Designing a nanobody against glycine cleavage system protein H

How can one binder satisfy exposed backbone, a nonpolar patch and charges of both signs? This site on glycine cleavage system protein H from Chloroflexota presents all three, where a strand runs beside a helix. Every structure and effect on binding described here comes from computation, not from measurement.

Target sequence: MSNIQEFKIGADYYTIPADRFYGREDHMWALYDHATGNVTIGMDALGLAALGDLAYVSLQPVGTTVSRGETLGTLEAAKMTGDLTSPISGEIVERNDLTIRNPALVNEETYTNGWLVIIKPSDWESESKQLVSTDELPVWVESELTRYRQQGWID

Starting nanobody: EVQLVESGGGLVQAGDSLRLSCTASGRTSNIYAMAWFRQAPGKEREFVSVIRWSSGSTDYADSVRGRFSISADSAKNTVYLQMNSLKPEDTAVYYCAVIFIYYDDDGLYLIVEDHWGQGTQVTVSS

Folding the sequences together gives this model.
Amino acid sequence: MSNIQEFKIGADYYTIPADRFYGREDHMWALYDHATGNVTIGMDALGLAALGDLAYVSLQPVGTTVSRGETLGTLEAAKMTGDLTSPISGEIVERNDLTIRNPALVNEETYTNGWLVIIKPSDWESESKQLVSTDELPVWVESELTRYRQQGWID
Amino acid sequence: EVQLVESGGGLVQAGDSLRLSCTASGRTSNIYAMAWFRQAPGKEREFVSVIRWSSGSTDYADSVRGRFSISADSAKNTVYLQMNSLKPEDTAVYYCAVIFIYYDDDGLYLIVEDHWGQGTQVTVSS
Repeated sequence: MSNIQEFKIGADYYTIPADRFYGREDHMWALYDHATGNVTIGMDALGLAALGDLAYVSLQPVGTTVSRGETLGTLEAAKMTGDLTSPISGEIVERNDLTIRNPALVNEETYTNGWLVIIKPSDWESESKQLVSTDELPVWVESELTRYRQQGWID
Repeated sequence: EVQLVESGGGLVQAGDSLRLSCTASGRTSNIYAMAWFRQAPGKEREFVSVIRWSSGSTDYADSVRGRFSISADSAKNTVYLQMNSLKPEDTAVYYCAVIFIYYDDDGLYLIVEDHWGQGTQVTVSS
């Protein structure tokens, strides 16, 4: 699965996977694994575009229980620090230590090898309804692109 | 491939009005929105206004709200920016953008394409 972001003079081009859910405000994607019942979490391309290159990523340890909206960890980008907000509630059962050692992996491969944590969800059925689904994706992406451009966060 | 042609730029005095236009040709199916951006020398490109094709809804940057008005003639694939009460701060190259948002054939990816024109210069002298 490839997600190539291309920026050319005269055109911007984004490919956004439709196989997962997206946090409406936090721009964290959630990919449910039907085989395990666990959820992989990462940052979507809009959130990363607003932050720019990551210099530092810290993640909560395996075994940590988080509620939806609580921090999974922290980040530093060139112009800001911030929290990585969980789009769902559950227990962190795995974290990607490669992104801690090499934060650029998040920018470069956010939908594949740049994932952050895997969560065993406490209430996926209910909480996934609060996330952006495939049917809502076009409207949500347009709204967020417009808002980001109005705020000067992306070009 | 889509082609965008902006026109209507020029040199005016503070308080004057200008009307910019932008026509999309070539690939014009699936237009989701058209927008205006601007870039002053030494500054980042900034959003000015957008109009959404199916709903007709509009939005504006705070710096131009109440002075600028965006409209469209969808039959001609043309967007207009009416700029009133121009200020020296409005001096910039104004870029037209067309925005396509659609799923790929298999429905696996949402595709977002923003295509930009070459720009038209607006200069507002005091």

Numbering is sequential along each chain, not by an antibody scheme. At the start, the binder's CDR3 loop pairs with the target backbone at Asp12, Tyr14, Ile16 and Ala18. On the target helix, Glu142 meets binder Tyr32, Arg52 and Ile101, while Arg149 meets binder Phe37, Phe47 and Asp114. Each variant mutates the parent sequence, the best nanobody so far.

1. Problem: What does alanine in place of Asp59 do in CDR2? Solution: It is computed to be strongly unfavorable, and the parent sequence stays. Asp59 only grazes target Thr146 and Gln150, yet the variant has no reliably predicted binding position. Such light contacts do not explain so large a loss.

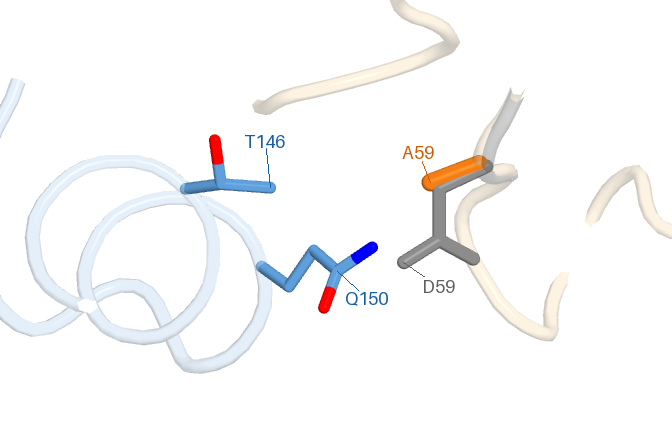
Alanine (orange) in place of Asp59 (gray), overlaid on the parent's pose, with target Thr146 and Gln150 in blue. In every panel, a dashed line is a polar contact in that particular model; a bond that most other predictions lack is treated as absent in the text.

2. Problem: How does CDR3 fare with histidine in place of Leu108, tyrosine in place of Ile111 and glutamine in place of Asp114? Solution: The calculation favors this variant, which becomes the parent sequence. Positions 108 and 114 keep their backbone hydrogen bonds to target Ala18 and Asp12. Gln114 trades a salt bridge with target Arg149 for a hydrogen bond and removes a negative charge beside Asp12. Tyr111 touches target Thr15 but loses Tyr13, and binder His115 now meets target Ala11. Relief of repulsion may contribute, but no mutation is tested alone here.

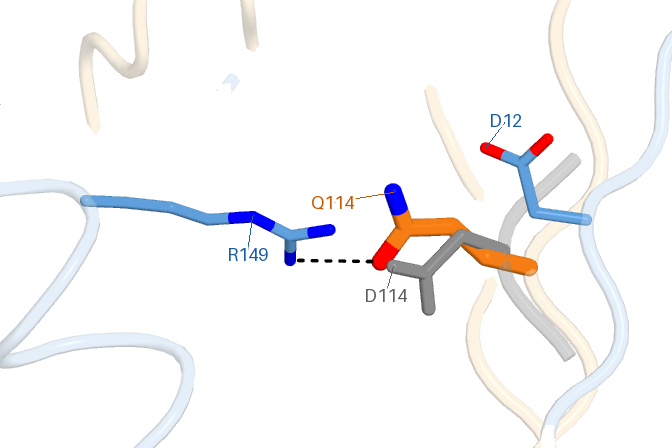
Glutamine in place of Asp114, with target Asp12 and Arg149.

3. Problem: What follows from histidine in place of Tyr32, valine in place of Ile101 and alanine in place of Tyr111? Solution: The set is strongly disfavored by the calculation and is dropped. In the parent, Tyr32 of CDR1 lies against target Glu142, Ile101 against target Pro138 and Glu142, and Tyr111 against target Thr15. Shrinking all three may remove too much packing, but the variant cannot be placed reliably, so its contacts are unknown.

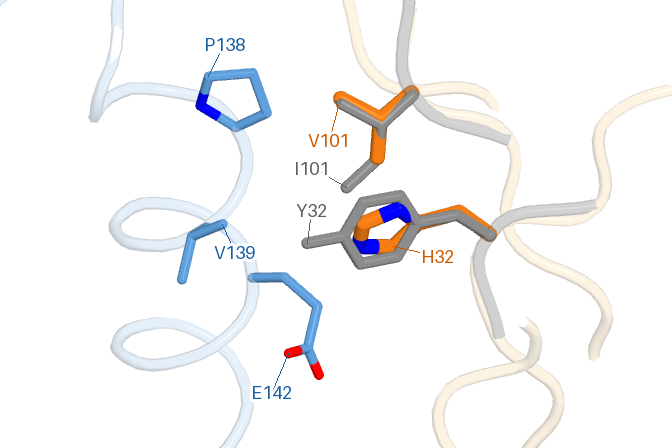
Histidine in place of Tyr32 and valine in place of Ile101, overlaid on the parent's pose near target Pro138 and Glu142.

4. Problem: What about phenylalanine in place of Tyr109 in CDR3? Solution: This is computed to be highly unfavorable, leaving the parent sequence unchanged. Tyr109 rests on target Met1, Thr15 and Pro17, whereas the variant yields no trustworthy complex. Only a hydroxyl is removed, and the parent's contacts do not explain the effect.

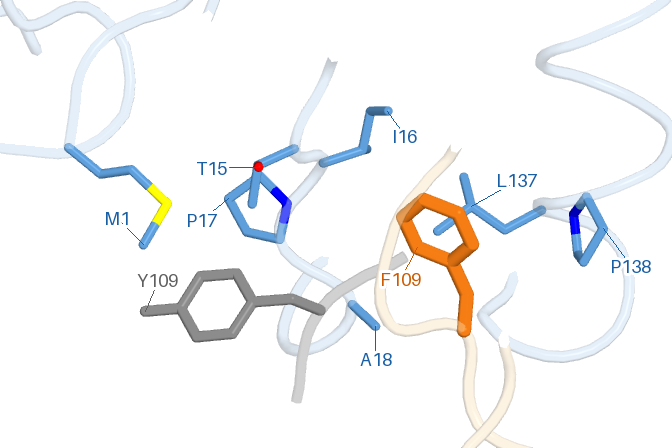
Phenylalanine in place of Tyr109, overlaid on the parent's pose near target Met1, Thr15 and Pro17.

5. Problem: What comes of isoleucine in place of Val50, valine in place of Ile101 and threonine in place of Val112? Solution: The combination is computed to be about neutral and is not kept. Position 50 in CDR2 still only brushes the target helix, and Val101 keeps target Pro138 but loses Glu142. Thr112 retains the backbone bond to target Tyr14, while its packing shifts from that residue to target Leu145. Target Arg149 gains packing from binder Gln114 and loses it from binder Phe47, so gains and losses may cancel.

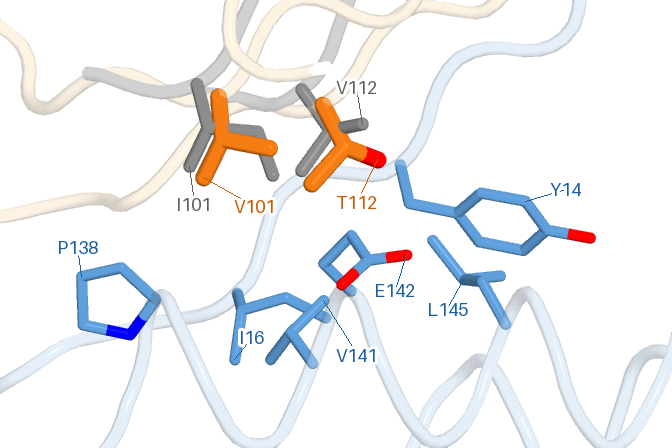
Threonine in place of Val112 and valine in place of Ile101, with target Tyr14, Pro138, Glu142 and Leu145.

6. Problem: How does tryptophan in place of Tyr103 fare in CDR3? Solution: The calculation finds little difference, so tyrosine stays. Both rings cover target Ala18, Thr134 and Pro138. Tryptophan adds target Leu137 but gives up the hydrogen bond to the Thr134 backbone, plausibly an even exchange.

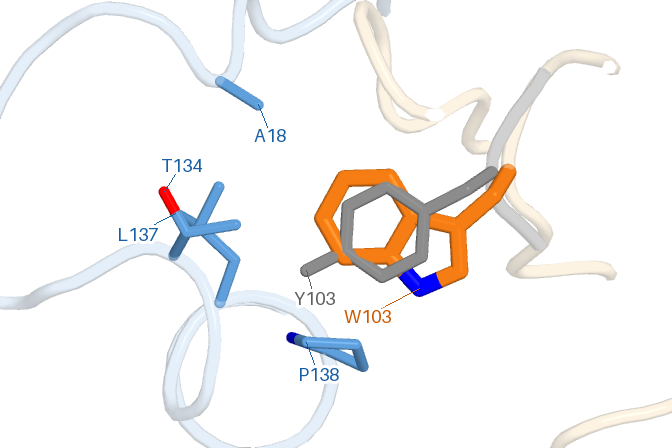
Tryptophan in place of Tyr103, with target Ala18, Thr134, Leu137 and Pro138.

7. Problem: What happens with isoleucine in place of Tyr111, restoring the starting residue? Solution: The mutation is computed to be favorable and enters the parent sequence. Tyrosine lies against target Thr15, while isoleucine only skims target Tyr13, Tyr14 and Thr15, so the contacts do not explain the gain. The result suggests that variant 2 owes its advantage to its other mutations.

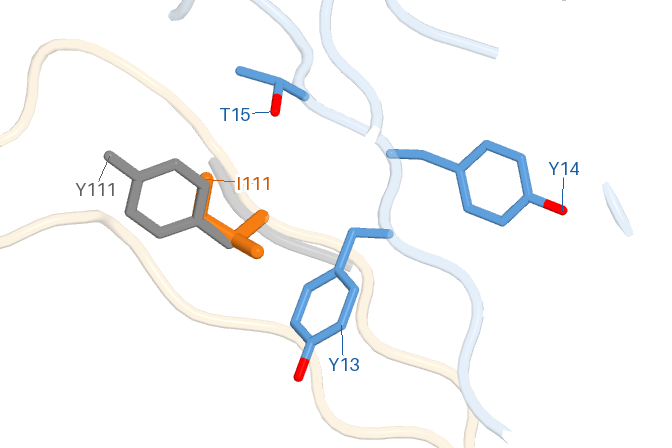
Isoleucine in place of Tyr111, with target Tyr13, Tyr14 and Thr15.

8. Problem: What is the effect of leucine in place of Tyr103 with isoleucine in place of Leu110? Solution: The calculation strongly disfavors the pair, and neither is kept. Leu103 loses the hydrogen bond and packing at target Thr134, leaves Pro138 and scarcely reaches Ala18. Ile110 keeps the backbone bond to target Ile16 and contact with Leu137 and Pro138, but loses Val141. Both mutations thin the cover over this largely nonpolar patch, a likely cause.

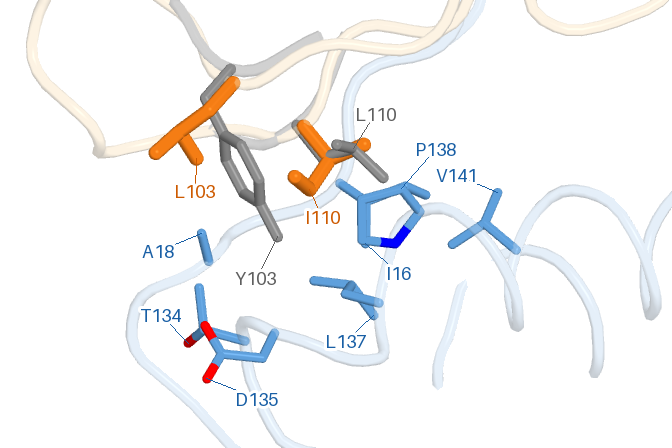
Leucine in place of Tyr103 and isoleucine in place of Leu110, with target Ala18, Thr134, Pro138 and Val141.

9. Problem: What does histidine in place of Tyr32 do alone? Solution: It is computed to be unfavorable, and tyrosine remains. Either ring lies against target Glu142, and binder Trp116 even gains contact with target Ala11. The smaller ring may cover the helix less well, but the contacts show no clear cause.

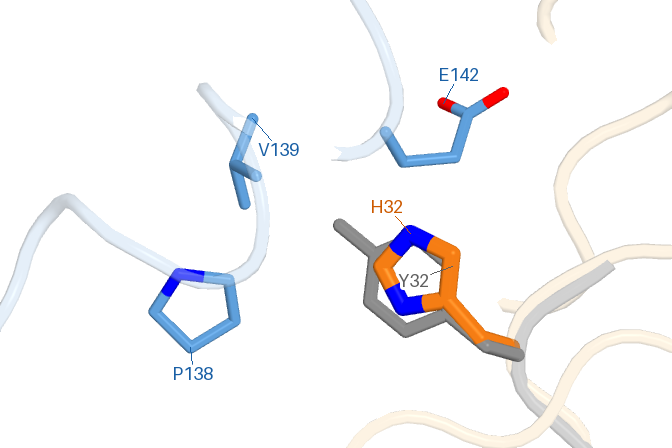
Histidine in place of Tyr32, with target Pro138, Val139 and Glu142.

10. Problem: How about aspartate in place of Tyr103 and phenylalanine in place of His108? Solution: This variant is heavily disfavored by the calculation and is set aside. Phe108 preserves the backbone bond to target Ala18, but Asp103 makes no lasting contact where tyrosine spans target Ala18, Thr134 and Pro138. A short, charged side chain probably suits that surface poorly, though the two mutations are not separated.

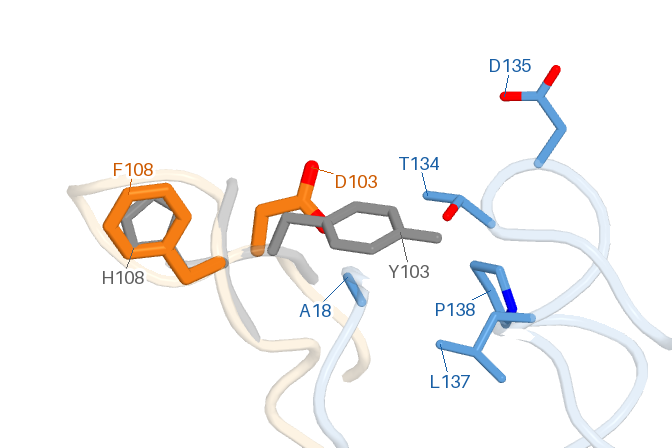
Aspartate in place of Tyr103 and phenylalanine in place of His108, with target Ala18, Thr134 and Pro138.

11. Problem: What results from phenylalanine in place of Tyr109 with glutamate in place of Gln114? Solution: The pair is favored by the calculation and joins the parent sequence. Phe109 keeps the ring's contacts with target Thr15 and Pro17. Glu114 turns the hydrogen bond with target Arg149 into a salt bridge and adds packing against target Tyr14, which may outweigh bringing its charge near target Asp12. Given variant 4, the effect of Phe109 seems to depend on the surrounding sequence, which now differs at 111 and 114.

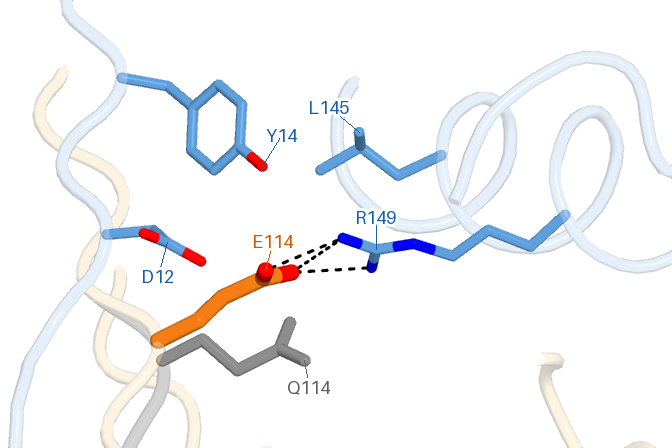
Glutamate in place of Gln114, with target Asp12, Tyr14 and Arg149.

12. Problem: What changes with aspartate in place of Glu114? Solution: The shorter acid is computed to be unfavorable, so glutamate stays. Aspartate keeps the salt bridge to target Arg149 and the backbone bond to target Asp12, whose charge remains close, but no longer reaches target Tyr14. With charge unchanged, glutamate's extra methylene appears to matter through reach and packing.

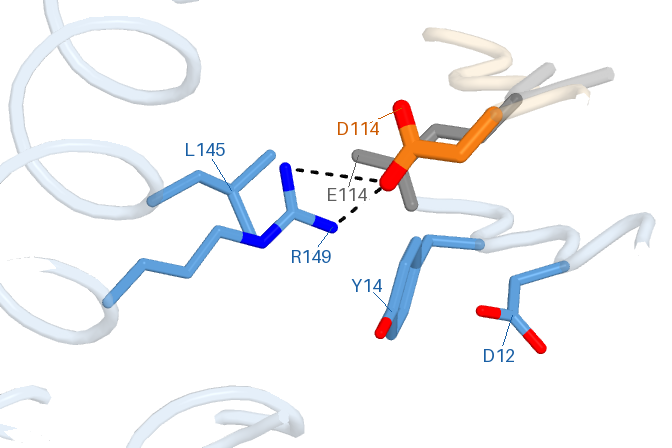
Aspartate in place of Glu114, with target Asp12, Tyr14 and Arg149.

13. Problem: How do glycine in place of Arg52 and isoleucine in place of Val112 fare together? Solution: They are computed to be strongly unfavorable and are discarded. Glycine removes the CDR2 salt bridge to target Glu142. Ile112 holds its contacts with target Tyr14 and adds Val141, but binder Glu114 loses its packing against Tyr14, as binder Tyr103 does against target Thr134. The missing salt bridge is a likely cause, although crowding by isoleucine could contribute.

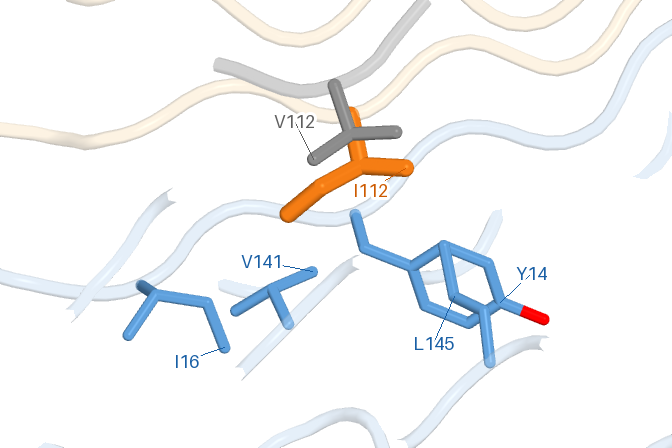
Isoleucine in place of Val112, with target Tyr14, Ile16, Val141 and Leu145.

14. Problem: What about isoleucine in place of both Leu110 and Val112, with leucine in place of Glu114? Solution: The calculation strongly disfavors this variant, and the parent sequence stands. All three backbone bonds survive. Ile110 exchanges packing against target Val141 for Ile16, and Ile112 adds target Val141 and Leu145. Leu114 loses both the salt bridge to target Arg149 and contact with Tyr14, while binder Phe47, Asp59 and Tyr60 lose contacts along the helix. The added nonpolar contact apparently cannot make up for these losses.

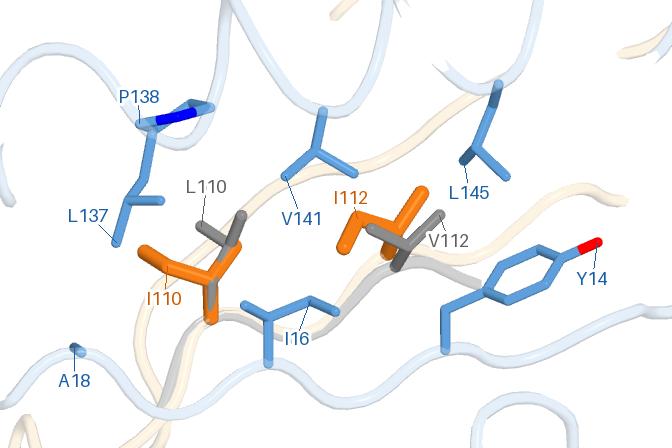
Isoleucine in place of Leu110 and Val112, with target Tyr14, Ile16, Val141 and Leu145.

15. Problem: What does threonine in place of Asp59 do? Solution: It is computed to be roughly neutral, and aspartate is retained. Both side chains rest against target Thr146, suggesting that this contact does not need a negative charge.

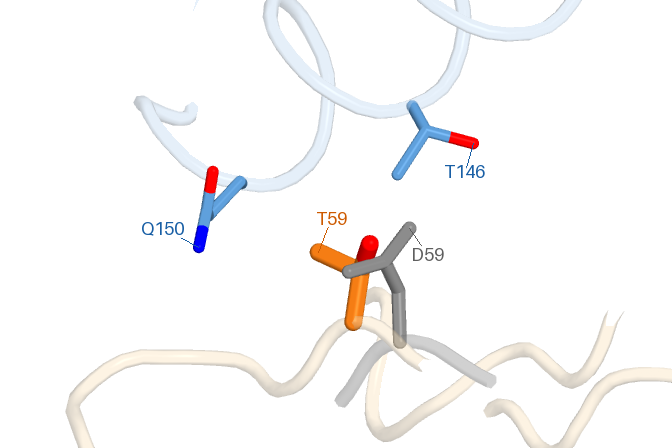
Threonine in place of Asp59, with target Thr146 and Gln150.

The best design overall is variant 11, which the calculation strongly favors over the start and models with a confident interface. It carries histidine in place of Leu108, phenylalanine in place of Tyr109 and glutamate in place of Asp114.

Final nanobody: EVQLVESGGGLVQAGDSLRLSCTASGRTSNIYAMAWFRQAPGKEREFVSVIRWSSGSTDYADSVRGRFSISADSAKNTVYLQMNSLKPEDTAVYYCAVIFIYYDDDGHFLIVEEHWGQGTQVTVSS

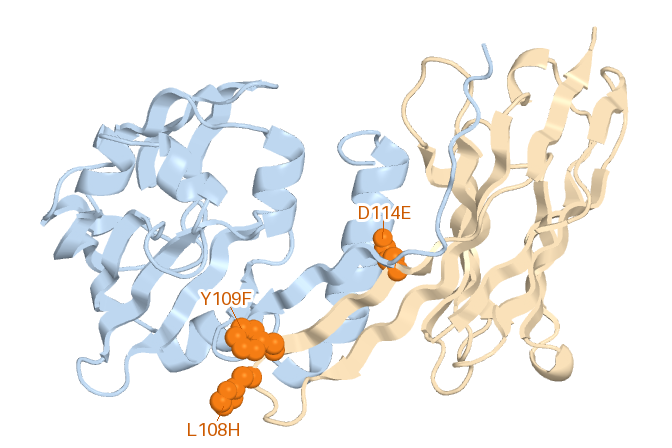
The final complex, with the target pale blue, the binder pale orange and side chains that differ from the start as orange spheres.

What does this target want from a binder? The predictions favor a CDR3 that pairs with the target backbone through positions 108, 110, 112 and 114, with well-fitted side chains on top of that pairing. At binder position 114 they prefer glutamate, long enough to reach both target Arg149 and Tyr14. They favor a large aromatic ring at 103, tyrosine over histidine at 32 and isoleucine over tyrosine at 111. They also support keeping binder Leu110 against the nonpolar face of the helix and Arg52 opposite target Glu142, though both are tested only in combinations. Aspartate or threonine serves at 59, and the choice of ring at 109 depends on context. The predictions argue against alanine at 59, and against combinations that remove the ring at 103 or strip target Glu142 or Arg149 of its polar partner.